A binder for the Saccharomyces cerevisiae cytochrome c oxidase copper chaperone faces a mixed chemical problem. The site places nonpolar helix side chains among charged ones, beside loops with exposed backbone. Burying nonpolar surface is generally favorable, but polar groups that lose their water need new partners.

Target sequence: TETDKKQEQENHAECEDKPKPCCVCKPEKEERDTCILFNGQDSEKCKEFIEKYKECMKGYGFEVPSAN

Starting nanobody, numbered sequentially rather than by an antibody scheme: EVQLVESGGGLVQPGGSLTLSCAASGFTVANKALAWYRQAPGKKRELVAGIRSDNDIDYMDSVKGRFTISRDNAKNSVYLQMNSLRAEDTAVYYCATPGYYRRGDYDGDPAFILWGQGTLVTVSS

Computed backbone of the complex, before any changes:
Amino acid sequence: TETDKKQEQENHAECEDKPKPCCVCKPEKEERDTCILFNGQDSEKCKEFIEKYKECMKGYGFEVPSAN
Amino acid sequence: EVQLVESGGGLVQPGGSLTLSCAASGFTVANKALAWYRQAPGKKRELVAGIRSDNDIDYMDSVKGRFTISRDNAKNSVYLQMNSLRAEDTAVYYCATPGYYRRGDYDGDPAFILWGQGTLVTVSS
């Protein structure tokens, strides 16, 4: 009974300390998504926006997979 | 299953009208950017109309005043009303959205466009 208090606290704290991927970098994602929708997924015009979103997410500890 | 399904294509005479529908499954169209593209035989796929997450709308110049894009959140669908059709509007029309709503398989959405299967519009005498 007493042996499990630390583990529950650590799991709860980790969940609260990390923002969810859907909730961060929204402006960067919107710029990327708008660019790829209007110019195509592989457009050179969108490379900077794709990287900007990836870098923003990396700052929160999240990885964005490659489309391919 | 996440998908887009286009419908409403067909054969129509010049000057006629068609309404294309794009039904979304596995995600909601509310507050999403969506677009209609078209591809004529032997040509590159081109943007026709887009509706942004905030409902701001863009049209390619050749369709302004003739085509109208709209969103119906209750039916989870996007439409393209095509009026005053011309022979050069003949193409396969595709619905598209950037990325797609995920159910937690990875951290963020890839730089990916989800495409429908397309619906053929033929404008001919």
């Amino acid at each position: 009974t007493e042996t499990d208090k630390k583990q529950e606290q650590e799991n709860h704290a980790e969940c609260e300390d990390k923002p969810k991927p859907c909730c961060v970098c929204k402006p960067e994602k919107e710029e990327r998504d708008t660019c790829i929708l209007f110019n195509g997924q592989d457009s050179e015009k969108c490379k900077e926006f794709i990287e900007k979103y990836k870098e923003c997410m990396k700052g929160y500890g999240f990885e964005v997979p490659s489309a391919n | 299953e996440v998908q887009l399904v286009e419908s409403g294509g067909g054969l129509v005479q010049p000057g006629g009208s068609l309404t294309l529908s794009c039904a979304a499954s596995g995600f909601t169209v509310a507050n999403k950017a969506l677009a209609w593209y078209r591809q004529a035989p032997g040509k590159k796929r081109e943007l026709v109309a887009g509706i942004r997450s905030d409902n701001d709308i863009d049209y390619m110049d050749s369709v302004k005043g003739r085509f109208t894009i709209s969103r119906d959140n209750a039916k989870n669908s996007v439409y393209l009303q095509m009026n005053s059709l011309r022979a050069e509007d003949t193409a396969v029309y595709y619905c598209a959205t950037p990325g797609y709503y995920r159910r937690g398989d990875y951290d963020g959405d890839p730089a990916f466009i989800l495409w429908g299967q397309g619906t053929l519009v033929t404008v001919s005498s």

Every structure and outcome here is computed, and none is measured.

At the start, binder Ala35, Tyr37, Leu47, Arg52 and Pro98 gather around target Leu37 and Phe38. The binder's long third recognition loop, CDR3, also reaches target Arg32, Gln41 and the tail around Pro65. Each variant is compared with the parent sequence, the best design so far.

Would you keep or drop the variant with Gly50 to Tyr, Ala111 to Trp, Phe112 to Leu and Ile113 to His?

Result: Drop it; predicted binding suffers greatly. In the parent sequence, Ala111 rests against target Arg32 and Ile50, Ile113 meets target Ile36, and both backbones hydrogen-bond to target Gln41. The variant cannot be placed reliably on the target. Tryptophan may overcrowd alanine's space, but no single replacement can be blamed.

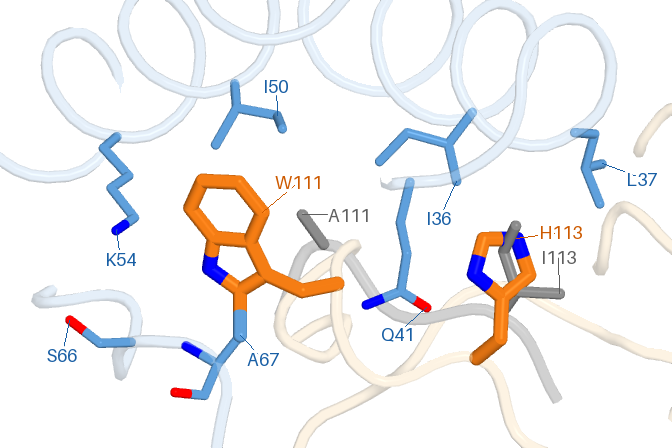
Ala111 to Trp and Ile113 to His near target Ile36, Gln41 and Ile50, with old side chains gray, new ones orange and target residues blue. Throughout, dashed lines are the polar contacts of just the one model drawn; the text goes by what most predictions agree on, which may be fewer bonds.

Is the variant with Gly50 to Val, Pro110 to Val, Ala111 to His and Ile113 to Asn predicted to bind more strongly?

Result: No, it appears to bind far more weakly, again without a dependable pose. The replacements remove the proline lying against target Pro65 and Ala67, enlarge position 111 and make 113 polar. Any of these, or the added bulk at CDR2 position 50, could spoil the fit.

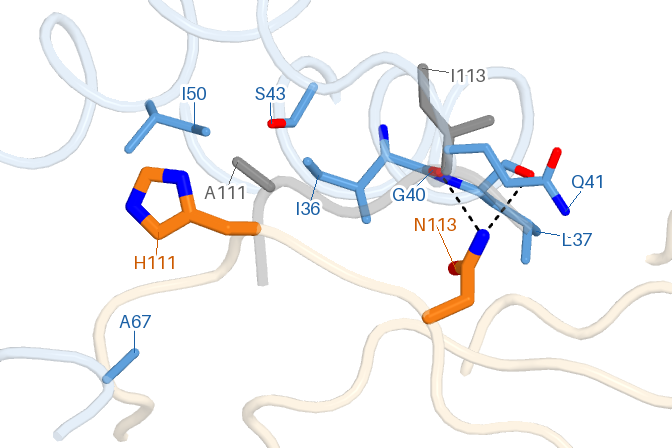
Ala111 to His and Ile113 to Asn near target Ile36, Gly40 and Gln41.

Could Asp107 to Met give the binder a tighter hold?

Result: No, the modelled hold stays similar, so aspartate remains. This CDR3 residue touches target Phe62 and hydrogen-bonds to the Glu63 backbone. Methionine instead meets target Pro65 in a shifted pose, and the new packing may offset the lost bond.

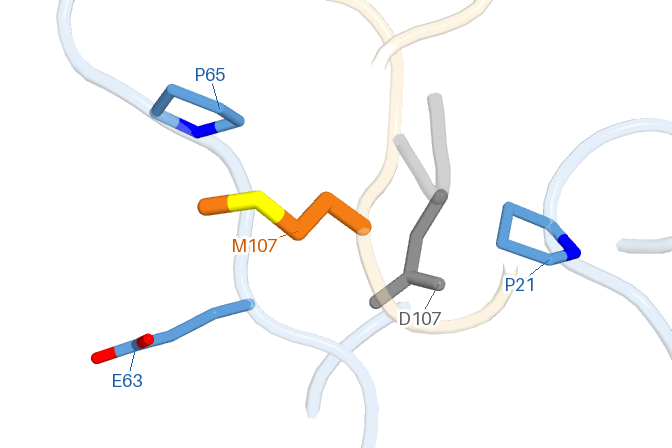
Asp107 to Met near target Glu63 and Pro65, with the old binder overlaid on the new pose.

Is combining Ser53 to Lys, Tyr106 to Leu, Asp107 to Ile and Pro110 to Gln harmful or helpful?

Result: Harmful, by prediction. Lys53 only grazes target Glu30, which serine hydrogen-bonds, and Leu106 moves to target Lys20 and Pro21. Gln110 bonds to the target's Pro65 backbone, but binder positions 109 to 111 lose their contacts with target Arg32 as the pose shifts, a plausible cost.

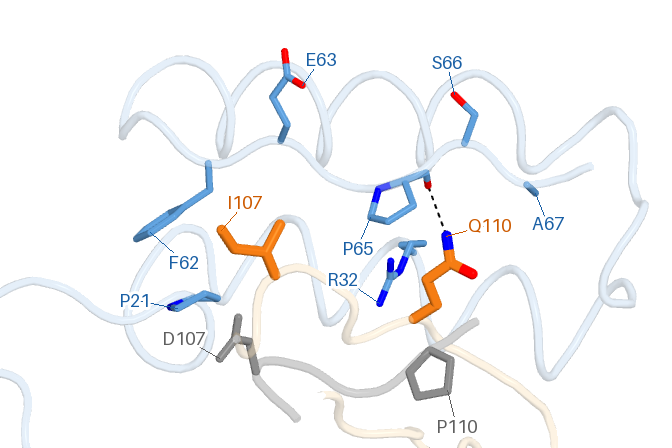
Asp107 to Ile and Pro110 to Gln, overlaid on the new pose near target Arg32, Phe62 and Pro65.

Is binding preserved in the Ser53 to Val variant?

Result: Preserved and improved in the prediction, so this becomes the parent sequence. In CDR2, serine's hydrogen bond to target Glu30 gives way to packing against the same residue. An exposed hydrogen bond competes with water and may be worth less than valine's contact, since even glutamate offers a short hydrocarbon stretch.

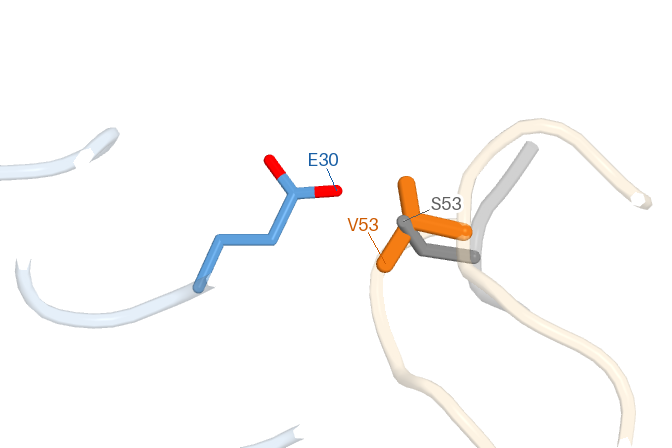
Ser53 to Val beside target Glu30.

Would you keep or drop the variant with Arg102 to Tyr and Asp107 to Ser?

Result: Drop it; computed binding suffers. Tyr102 gives an unengaged CDR3 position contacts with target His12 and Pro21, while Ser107 exchanges target Phe62 and Glu63 for Pro65. Binder Val53 and Ala111 lose packing on target Glu30 and Arg32, respectively, which may outweigh the gains.

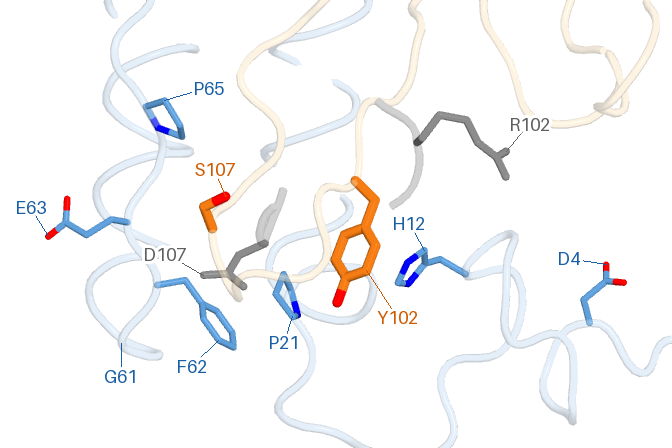
Arg102 to Tyr and Asp107 to Ser near target His12, Pro21 and Pro65.

Is the variant with Arg102 to Ser and Arg103 to Trp predicted to bind more strongly?

Result: No, it appears to bind more weakly. Neither position steadily touches the target before or after, so the effect seems indirect, perhaps through loop shape or charge. The pose shifts, separating binder Val53 from target Glu30 and binder Asp107 from target Phe62 and Glu63.

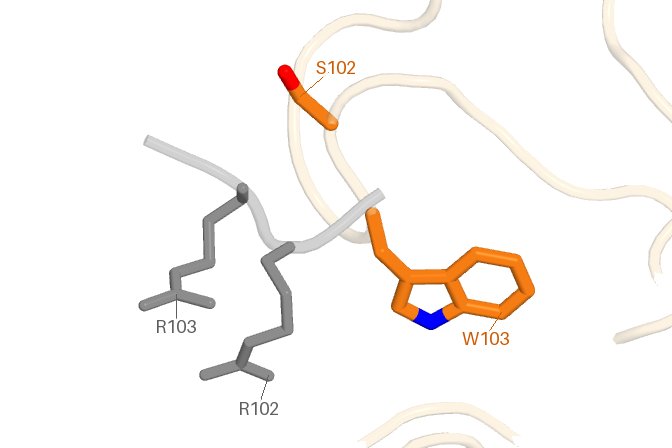
Arg102 to Ser and Arg103 to Trp, overlaid on the new pose, with no target residue close enough to draw.

Could Asp109 to Pro with Pro110 to Val give a tighter hold?

Result: No, the predicted hold is probably looser. Position 109 gives up a salt bridge to target Lys29, and both positions lose backbone hydrogen bonds to target Arg32. In the altered pose, Pro109 lies along target Val64 through Ala67, and Val110 meets target Gln41 and Asn68, seemingly without making up the loss.

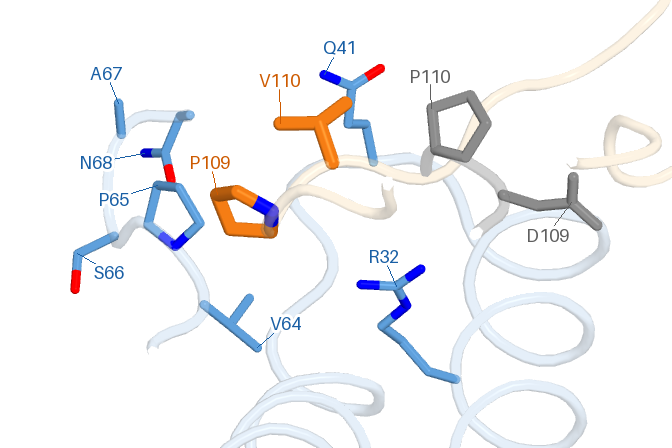
Asp109 to Pro and Pro110 to Val, overlaid on the new pose near target Arg32, Pro65 and Asn68.

Is Pro98 to Ile with Asp109 to Pro harmful or helpful?

Result: Helpful, according to the model, and both are carried forward. Ile98 keeps proline's contacts with target Asp33 and Leu37 and adds Ile36, a natural partner for a branched hydrocarbon. Binder Tyr100 gains a hydrogen bond to target Asp33. Pro109 forfeits the salt bridge but, with Pro110 present, retains the backbone bond to target Arg32. The salt bridge thus seems dispensable, although neither replacement earns sole credit.

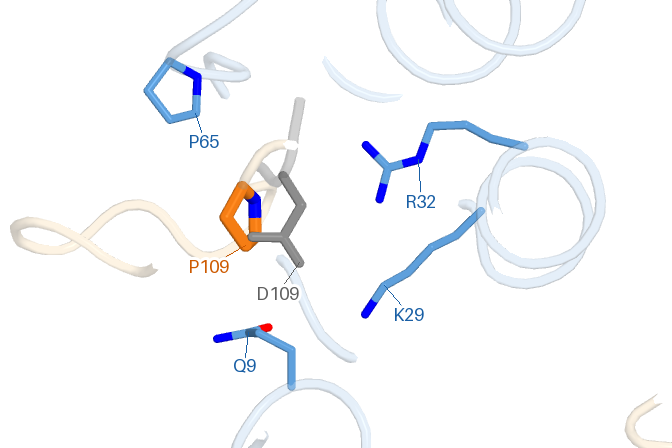
Asp109 to Pro near target Lys29, Arg32 and Pro65.

Is binding preserved in the Tyr106 to Val variant?

Result: Yes, predicted binding is essentially preserved, and the parent sequence stands. Tyrosine leans on target Pro65, whereas the shorter valine finds no steady partner. Binder Asp105 and Asp107 pick up target Pro21 and Met57, respectively, perhaps compensating.

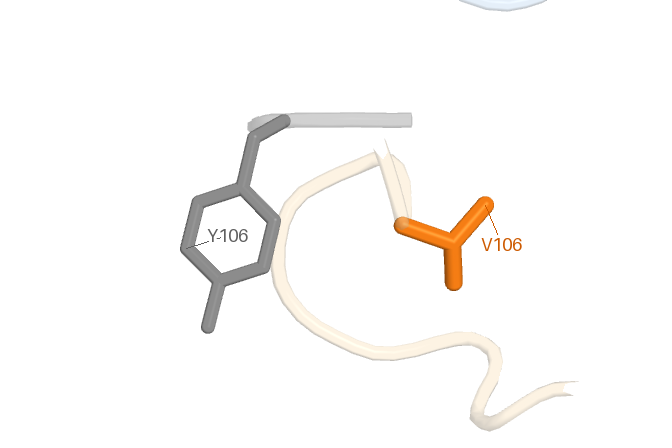
Tyr106 to Val, overlaid on the new pose, with no target residue near enough to show.

Would you keep or drop the variant with Tyr101 to Val and Arg103 to Tyr?

Result: Either way; expected binding hardly shifts, and the pair is not adopted. Neither CDR3 position has a lasting target contact in either form, which may explain the tolerance.

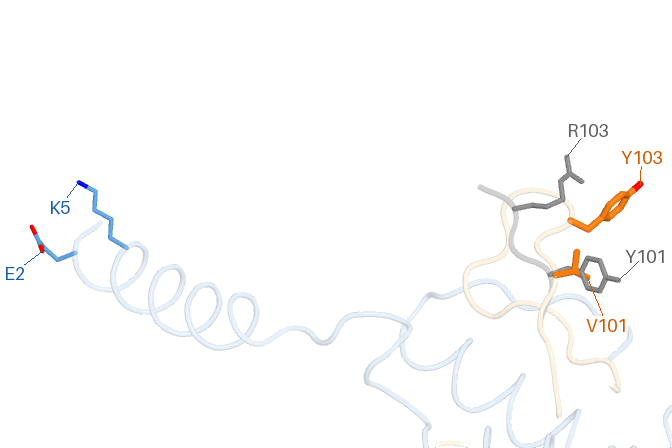
Tyr101 to Val and Arg103 to Tyr near target Glu2 and Lys5.

Is the Asp107 to Ser variant predicted to bind more strongly?

Result: No, it appears comparable and is set aside. Aspartate, by now against target Pro21, gives way to a serine against target Pro65, which binder Tyr106 releases. This looks like an even exchange.

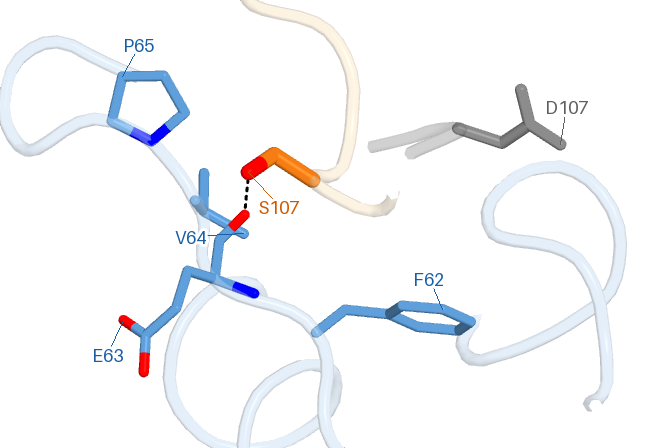
Asp107 to Ser, overlaid on the new pose near target Phe62, Glu63 and Pro65.

Could Tyr101 to Glu with Arg102 to Tyr give a tighter hold?

Result: No, the computed hold stays similar, leaving the parent sequence unchanged. Position 101 remains unengaged, while Tyr102 newly touches target Asp4, Gln7 and Glu8 and bonds to the Gln7 backbone. Contacts with this polar end of the target apparently add little, or are offset by the lost bond between binder Ala111 and target Asn68.

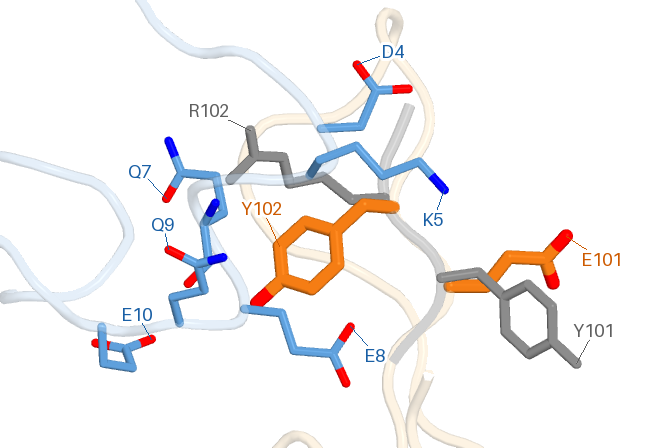
Tyr101 to Glu and Arg102 to Tyr near target Asp4, Gln7 and Glu8.

Is combining Ala33 to Pro, Tyr101 to Val, Asp107 to Ser and Phe112 to Tyr harmful or helpful?

Result: Helpful, by prediction, and all four enter the parent sequence. In CDR1, alanine only brushes target Thr34 and Leu37, whereas proline's ring packs against both and against Asp33. The pose shifts, with Ser107 meeting target Pro65 and binder Tyr106 moving to target Phe62. Val101 stays unengaged and Tyr112 skims target Gln41. Fuller coverage of the helix is an attractive explanation, but Pro33 is not tested alone.

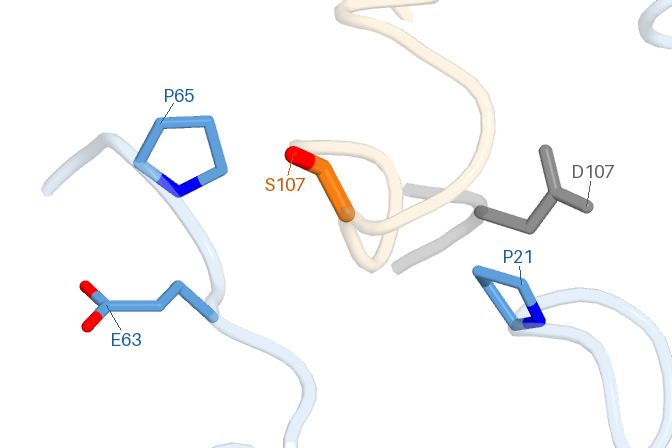
Asp107 to Ser, overlaid on the new pose near target Pro21, Glu63 and Pro65.

Is binding preserved with Ala96 to Gln, Asp105 to Met, Ser107 to Ile and Pro110 to Leu?

Result: No, modelled binding is sharply reduced. Pro110 touches target Pro65, Ser66 and Asn68, but leucine keeps only Asn68, and binder Ile113 loses target Leu37 and Gly40. Contacts at the other three replaced positions change little, making the loss of proline a suspect without proving it responsible.

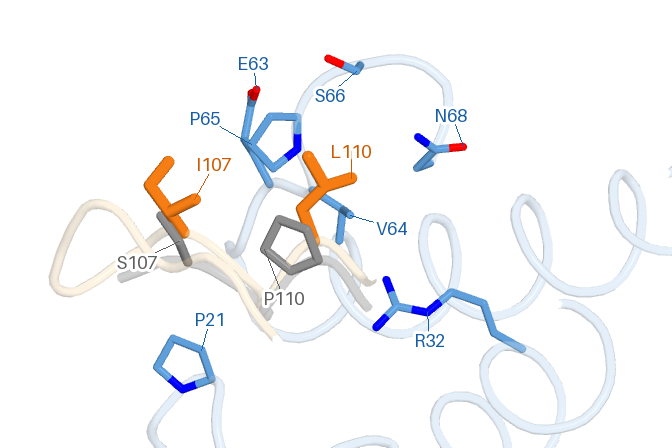
Ser107 to Ile and Pro110 to Leu near target Pro65, Ser66 and Asn68.

Would you keep or drop the variant with Asn55 to Gly and Arg102 to Tyr?

Result: Either way; predicted binding is about level, and the parent sequence stays. Neither position, in CDR2 and CDR3 respectively, holds the target before or after. Binder Tyr106 trades packing on target Phe62 for a backbone bond to Glu63, with no evident benefit.

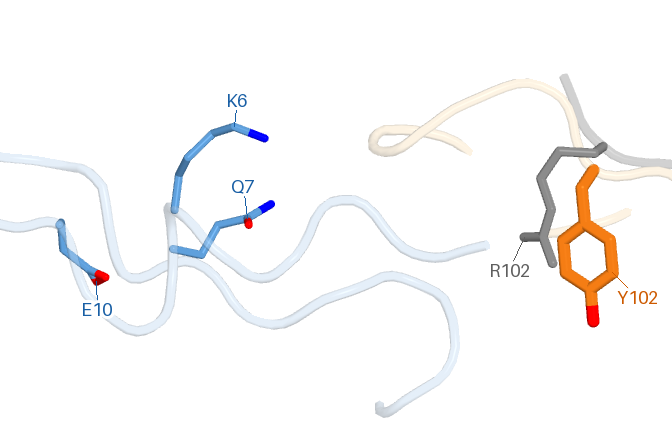
Arg102 to Tyr near target Lys6, Gln7 and Glu10.

Is the Lys32 to Arg variant predicted to bind more strongly?

Result: No, it appears comparable, so lysine stays. This CDR1 replacement conserves positive charge, and neither side chain consistently reaches the target, so little change is reasonable.

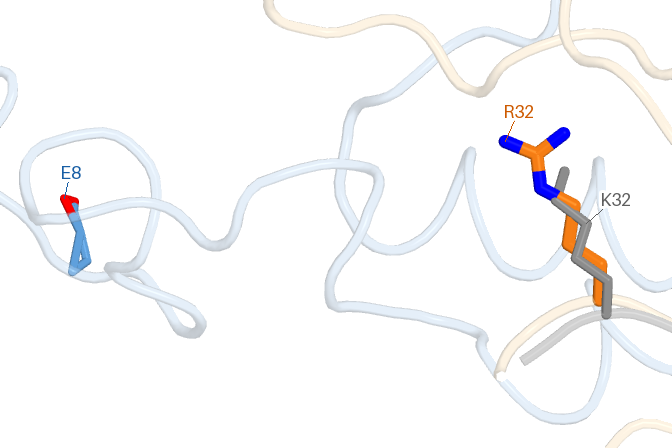
Binder Lys32 to Arg near target Glu8.

Could Ala96 to Val, Tyr100 to Ser, Ser107 to Thr and Pro110 to Glu give a tighter hold?

Result: No, a looser hold is predicted. Val96 packs more fully against target Leu37, but Ser100 loses tyrosine's contacts with target Lys29 and Asp33, and Glu110 keeps only target Pro65. As the pose shifts, Ser100 and Thr107 turn to target Glu10, and binder backbone bonds to target Glu63 and Gln41 disappear. The new contacts seem a poor substitute.

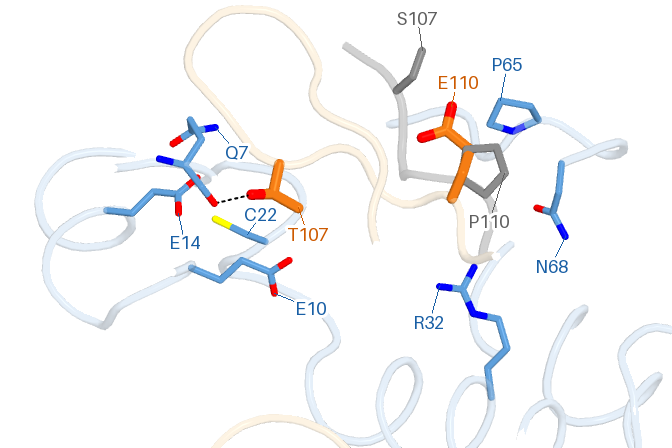
Ser107 to Thr and Pro110 to Glu, overlaid on the new pose near target Gln7, Glu10 and Pro65.

The best design carries Ala33 to Pro, Ser53 to Val, Pro98 to Ile, Tyr101 to Val, Asp107 to Ser, Asp109 to Pro and Phe112 to Tyr. It is predicted to bind far better than the start, with moderate confidence in the modelled interface.

Final sequence: EVQLVESGGGLVQPGGSLTLSCAASGFTVANKPLAWYRQAPGKKRELVAGIRVDNDIDYMDSVKGRFTISRDNAKNSVYLQMNSLRAEDTAVYYCATIGYVRRGDYSGPPAYILWGQGTLVTVSS

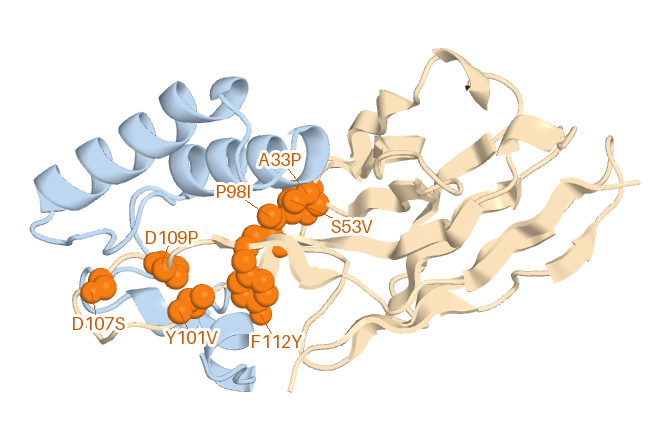
The whole final complex, with the target pale blue, the binder pale orange and side chains that differ from the start as orange spheres.

The predictions favor close, largely nonpolar packing along the target helix that bears Asp33, Ile36, Leu37 and Phe38. Binder Pro33 and Ile98 supply it alongside Ala35, Leu47 and Arg52, while Tyr37 and Tyr100 add hydrogen bonds. Valine at binder position 53 is the only gain isolated to one replacement, although its contact with target Glu30 does not persist in the final model.

They also favor a CDR3 whose backbone hydrogen-bonds to target Arg32, Gln41, Glu63 and Asn68. The preferred arrangement has glycine at 108, prolines at 109 and 110, a small alanine at 111 and a nonpolar isoleucine at 113. Binder positions 101, 106 and 107 are more accommodating.

The changes to avoid appear to be replacing binder Pro110, or enlarging Ala111 while making Ile113 polar. Every such variant is predicted to fare worse, one only tentatively, though each carries other replacements too. Extra contacts with the target's polar N-terminal stretch bring no predicted advantage.